The starting design was a 76-residue minibinder, modelled with its second and third helices lying against the single-stranded nucleic acid binding R3H domain-containing protein of Cyanophyceae.

Target: MSDISMQRGEEWLKQLLQLIGVSTNVKGNLGSAPAIGADAHEPDSHWLTIEQTNLMPEQIRMLIGAGGSVLDAMQYLANSVLNLNEPEDEQASYTIELNGYRVRRQAEINNLAEIAVQEVRFSGREVEIKSLSSAERRQIHNFLKDFPDLETFSRGKEPHRHLVVRPATEPPTDPGYES

Starting binder: QRFILLLLSASGELRLFLVRQVLELEQRLPDGGNDRARKAIYRLLYAVQGDPDADEDPDDDDDDDDDDYDDDYRRR

The predicted pose of the binder on its target:
Amino acid sequence: MSDISMQRGEEWLKQLLQLIGVSTNVKGNLGSAPAIGADAHEPDSHWLTIEQTNLMPEQIRMLIGAGGSVLDAMQYLANSVLNLNEPEDEQASYTIELNGYRVRRQAEINNLAEIAVQEVRFSGREVEIKSLSSAERRQIHNFLKDFPDLETFSRGKEPHRHLVVRPATEPPTDPGYES
Amino acid sequence: QRFILLLLSASGELRLFLVRQVLELEQRLPDGGNDRARKAIYRLLYAVQGDPDADEDPDDDDDDDDDDYDDDYRRR
Repeated sequence: MSDISMQRGEEWLKQLLQLIGVSTNVKGNLGSAPAIGADAHEPDSHWLTIEQTNLMPEQIRMLIGAGGSVLDAMQYLANSVLNLNEPEDEQASYTIELNGYRVRRQAEINNLAEIAVQEVRFSGREVEIKSLSSAERRQIHNFLKDFPDLETFSRGKEPHRHLVVRPATEPPTDPGYES
Repeated sequence: QRFILLLLSASGELRLFLVRQVLELEQRLPDGGNDRARKAIYRLLYAVQGDPDADEDPDDDDDDDDDDYDDDYRRR
């Protein structure tokens, strides 16, 4: 089945990569939104996977960037440019993937959440999860909503802002904890 | 370091490709959307042209990060 939006995405990204000096193919597939916790009811996304067979490790690192920043930049540009002249009902969502980066990061985030849960339940004290973006803190928060014995919130200011996980206990005898 | 200086140091074909993207976006998007597009282009050009070990510290990361995790009922 021909998908004009998919073809435009593939060609656009291939052209960008070629101009950057990275000659490789782009494989397009429809898939779910990029999140491990996302249900099958999420809107379809046009996944543009950069083929890595001919890429050196330093090229892969450059295209991903620190914290996925370069991959995210290319994805933002794709979504901005490729939809610019399209009617609302023909808008497409593009997700750019390389080396399984997006899947791997999501699994790491889930693992950090599970470790924090175990630590809180074992010790009864709060635990901090550091070095997360705001979106990642939201993902762990949403994951932990299924744990009624726990509560989570963010604390601090960037770059020291972190997620706190602690027991959701009855109010203690110290009523001055709030504010 | 200005977006224009980095753009001028890009190869001619890459520069032309990116300028067309920016011009189309500037005609259709308000300035806020253009700022995100320029930041994305800056990040891409810095990755391609800079040394990964060189530290210019372009640490104006996405500041559209949203820390709202109780949005089940607070969002409209």

Binder helix 2 ran from target W12 and L19 across to V81 and L84, helix 3 covered the surface around target M62, V70, M74 and L77, and Y69 in the acidic tail reached target F153. All structures and outcomes here are computed predictions, plausible but unverified by measurement. Each candidate was built from, and compared with, the best design so far, called the parent.

The first candidate was R43M/V48G. Binder R43 had rested against target S69 and A73, and V48 against target I20. Swapping in the pair was predicted to leave a far weaker binder. The model found no reliable placement for it. Glycine removes a nonpolar contact and loosens helices, a likely cost, though R43M may have contributed.

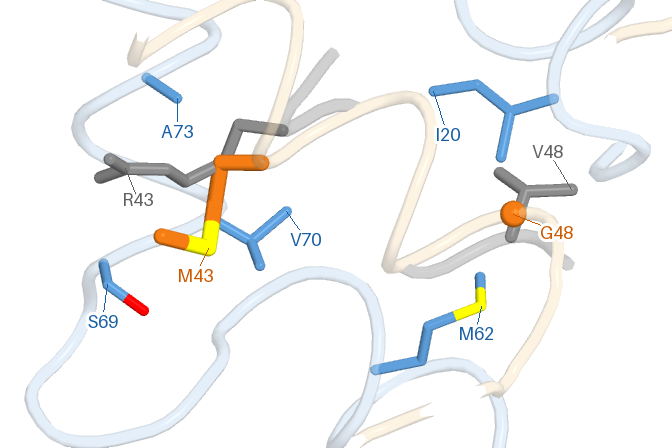
R43M/V48G near target I20, S69 and A73, with old side chains gray, new ones orange and target residues blue. Here and below, any dashes link polar atoms that lie close in one sampled model; the text goes by what most predictions agree on, which may be fewer bonds.

In L44P/D68E, the leucine had contacted target L16 and M74, while the aspartate only grazed target R138. The pair strongly disfavored predicted binding, and the docking became uncertain. Proline lacks the backbone NH that a helix needs, making it a likelier cause than the conservative tail swap.

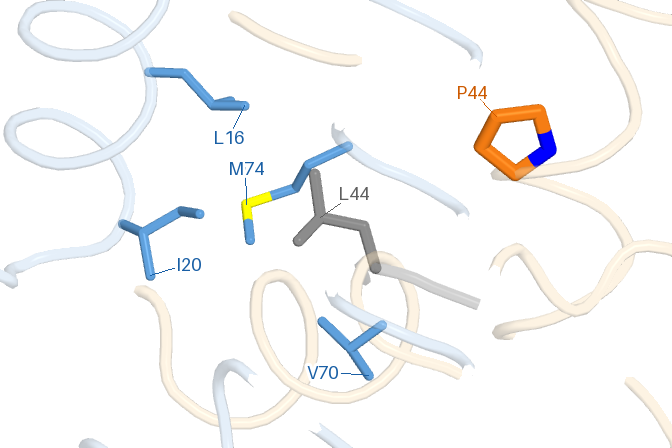
L44P laid onto the parent's pose, near target L16, I20, V70 and M74.

Q21V/Y73F changed a glutamine that hydrogen-bonded to target W12 and touched V81, and a tail tyrosine with no lasting contact. Following these swaps, the binder was expected to bind far more tightly, and it became the parent. V21 gave up the hydrogen bond but stayed against target V81, F73 brushed target F153 and S154, and binder D66 gained a salt bridge to target R138. Valine plausibly suited its greasy surroundings better than an amide, but neither swap was tested alone.

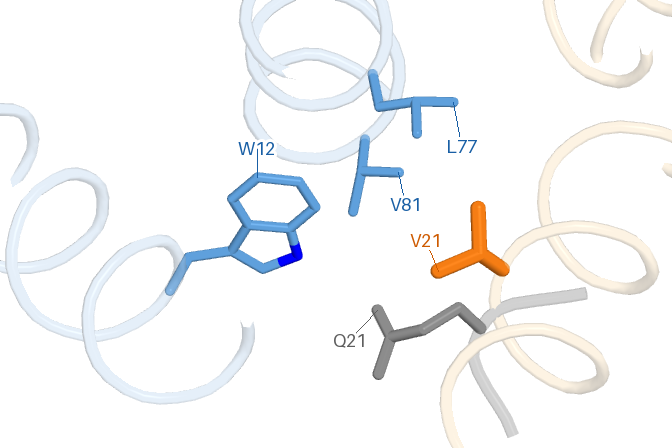
Q21V beside target W12, L77 and V81.

L44I/V48A altered the residues facing target L16 and M74, and target I20, respectively. The result was a much weaker predicted binder. I44 kept target M74 but met A73 in place of L16, while A48 still touched I20. Isoleucine branches closer to the backbone than leucine and alanine is smaller than valine, so both may have filled the site less well despite being nonpolar.

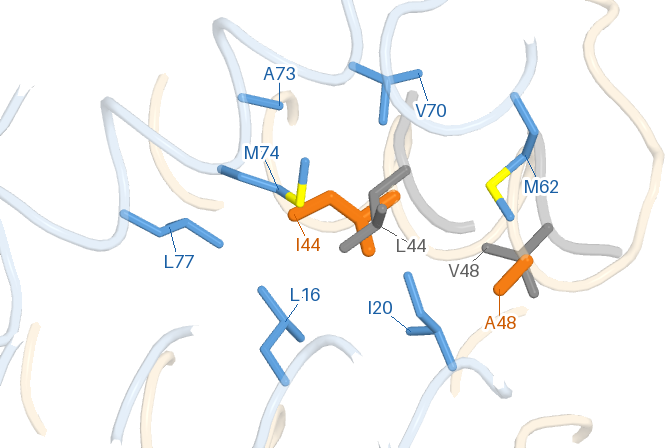
L44I/V48A among target L16, I20, A73 and M74.

R28S/A47W replaced an arginine that lay along target L84 and hydrogen-bonded to N85, and an alanine set against target M62 and V70. These swaps weighed heavily against binding in the model, and no dependable complex emerged. Tryptophan probably overfilled the alanine's space, while serine would lack the arginine's reach.

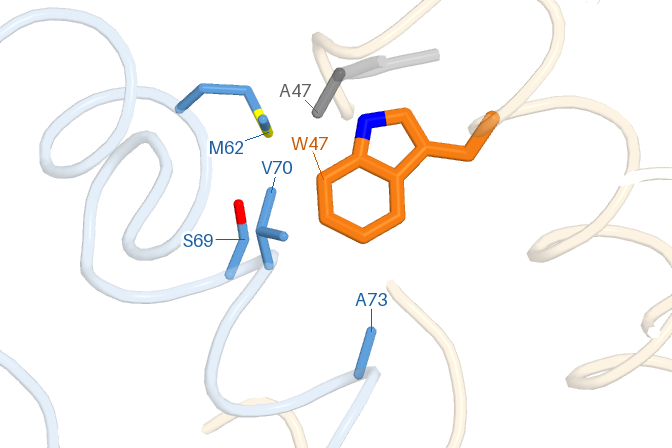
A47W laid onto the parent's pose, near target M62, S69, V70 and A73.

Y69T/F73A removed two aromatic rings from the tail, the first resting on target F153 and the second skimming F153 and S154. Afterward the binder was predicted to hold about as tightly as the parent, which was retained. T69 touched target H141, F153 and L163 and hydrogen-bonded to H141 and S154, while A73 made no steady contact. Either the new bonds offset the lost rings or this stretch contributed little.

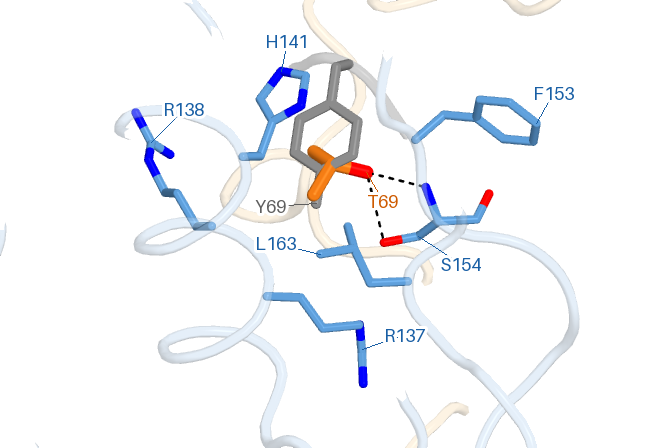
Y69T beside target H141, F153, S154 and L163.

A47L/R74E combined the alanine facing target M62 and V70 with a tail arginine that had no regular partner. The swaps left a far poorer predicted binder, without a well-defined position on the target. Leucine matches the nonpolar chemistry here, so its bulk was the likely problem, although the charge reversal could not be excluded.

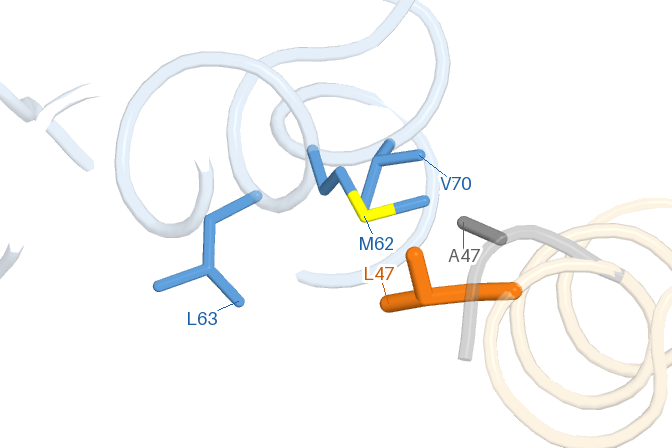
A47L near target M62, L63 and V70.

In L25G/R76Q, the leucine had spanned target S80, V81 and L84, and the terminal arginine had no persistent contact. The pair sharply disfavored computed binding, and the model could not settle on an arrangement. Glycine probably both emptied a hydrophobic contact and destabilized helix 2.

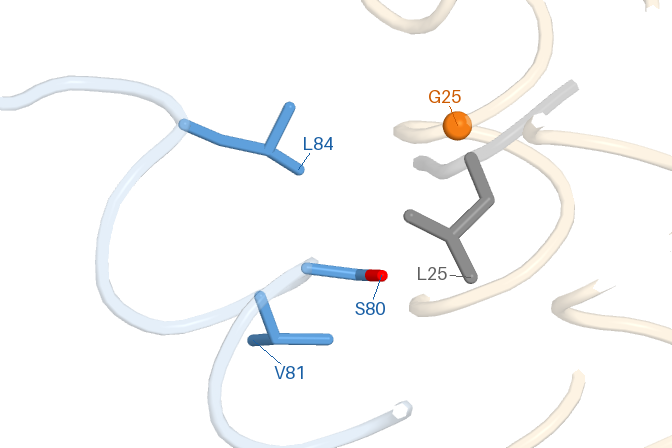
L25G beside target S80, V81 and L84.

G33R/R75D changed a helix 3 glycine whose backbone hydrogen-bonded to target Y76, and a tail arginine that touched nothing consistently. Following these swaps, the binder was predicted to bind more tightly, and it became the parent. Neither new residue held a steady contact, the pose shifted, and the bridge from binder D66 to target R138 was lost. The contacts did not explain the gain.

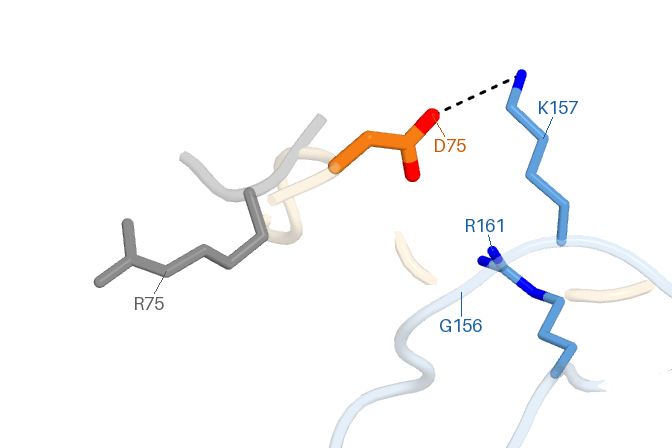
R75D, with the old binder laid onto the new pose, near target G156, K157 and R161.

F17S/A47E replaced a phenylalanine nestled among target W12, Q15, L16 and L19, along with the alanine against target M62 and V70. Swapping these in gave a far weaker expected binder that could not be placed with confidence. Serine removed a broad aromatic contact and glutamate brought charge to a nonpolar patch; either might have sufficed.

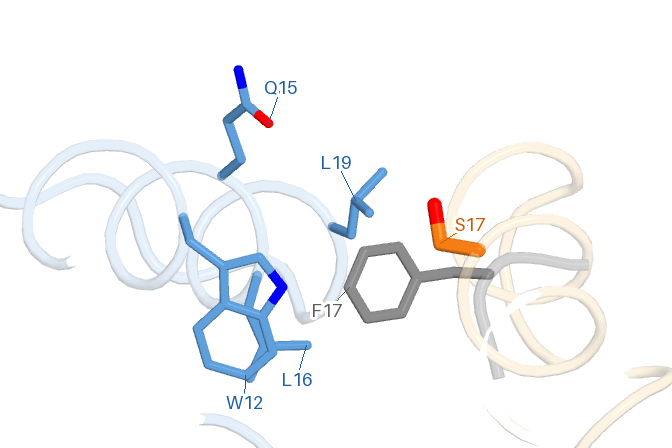
F17S among target W12, Q15, L16 and L19.

R28M/D75Y changed the arginine hydrogen-bonded to target N85 and a tail aspartate without a stable partner. The pair disfavored predicted binding. The pose moved, M28 lay against target L84, and Y75 found no lasting contact. Losing the bond to N85 may have mattered, as it may have with serine at this position.

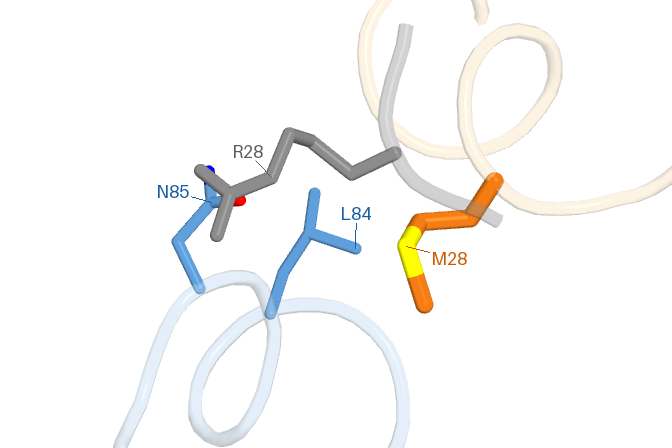
R28M beside target L84 and N85.

F3P/A54V involved a helix 1 residue and a loop residue, neither in steady contact with the target. With these swaps, the binder was expected to bind far less tightly. Both positions stayed off the interface, while a shift in pose brought binder R43 against target S69, V70 and A73. Those added contacts did not account for the decline; proline may have disturbed the binder's own fold.

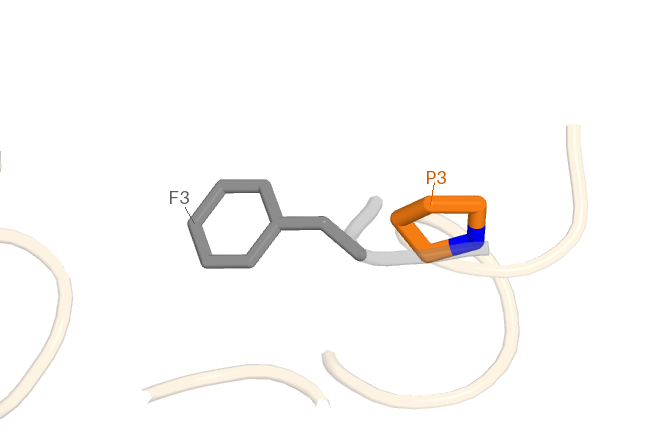
F3P, with the old binder laid onto the new pose and no target residue close enough to draw.

In L14K/A40I, the leucine had covered target L19 and I20, and the alanine had sat against target A73 and L77. The outcome was a much weaker predicted binder with no trustworthy docking. Lysine put charge against nonpolar side chains, and isoleucine may have crowded a close approach between helices.

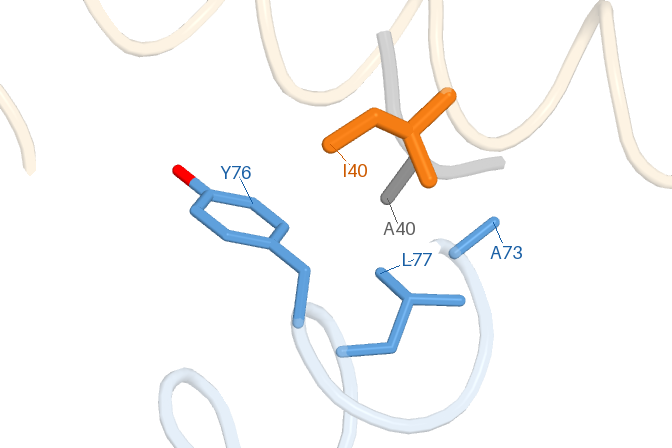
A40I beside target A73, Y76 and L77.

E24R/D60K reversed two charges, on a glutamate that just reached target L84 and on a tail aspartate with no steady contact. The swaps worked against binding in the model. R24 lay more fully against target L84, K60 remained free, and the pose shifted. The extra contact did not explain the loss, which might have reflected the added positive charge.

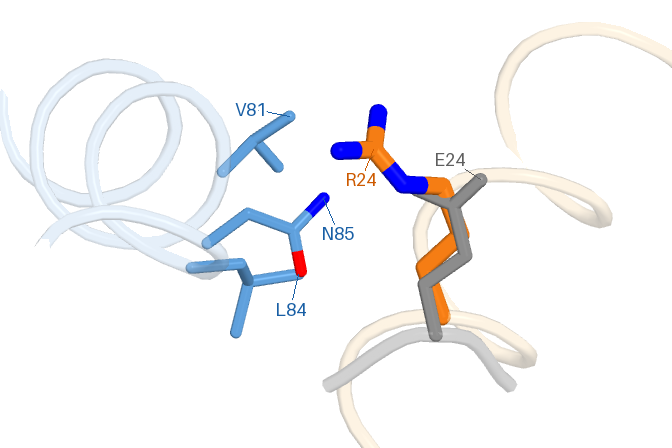
E24R near target V81, L84 and N85.

E24Y/A47R changed the glutamate at the edge of target L84 and the alanine facing target M62 and V70. Following these swaps, predicted binding was far looser, and no convincing complex formed. Arginine, like the other larger residues tried at position 47, probably did not fit, though the tyrosine's share was unknown.

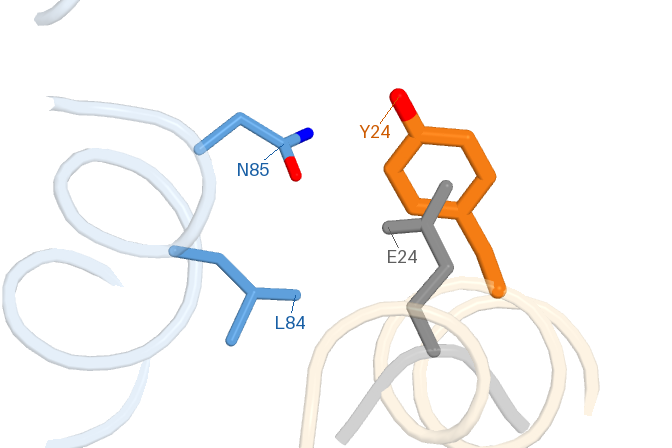
E24Y laid onto the parent's pose, near target L84 and N85.

The best design overall carried Q21V/G33R/Y73F/R75D. It was predicted to bind far better than the start, through a confidently modelled interface.

Final binder: QRFILLLLSASGELRLFLVRVVLELEQRLPDGRNDRARKAIYRLLYAVQGDPDADEDPDDDDDDDDDDYDDDFRDR

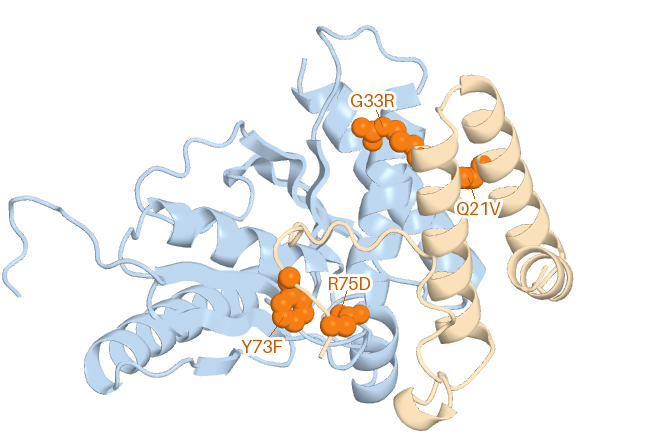
The final complex, with the target pale blue, the binder pale orange and side chains that differ from the start as orange spheres.

The predictions favored a closely fitted, largely nonpolar face on two binder helices. On helix 2, this meant leucine at 14 against target L19 and I20, an aromatic ring at 17 against target W12, Q15, L16 and L19, and valine at 21 and leucine at 25 around target V81. At the rim, they favored an arginine at 28 able to reach target N85. On helix 3, L44 and V48 covered target L16, M74 and I20, I41 met target L77, and R36 lay along target Y76. Small alanines suited position 40, facing target A73 and L77, and position 47, facing target M62 and V70.

The tail seemed more forgiving, although in the final model its D68 formed a salt bridge with target R161 and its F73 rested on target F153. Because swaps always came in pairs, each preference remained an inference. The predictions argued against enlarging A40 or A47, shrinking or reshaping the hydrophobic anchors, placing charge on the nonpolar face, and introducing proline or glycine into the helices.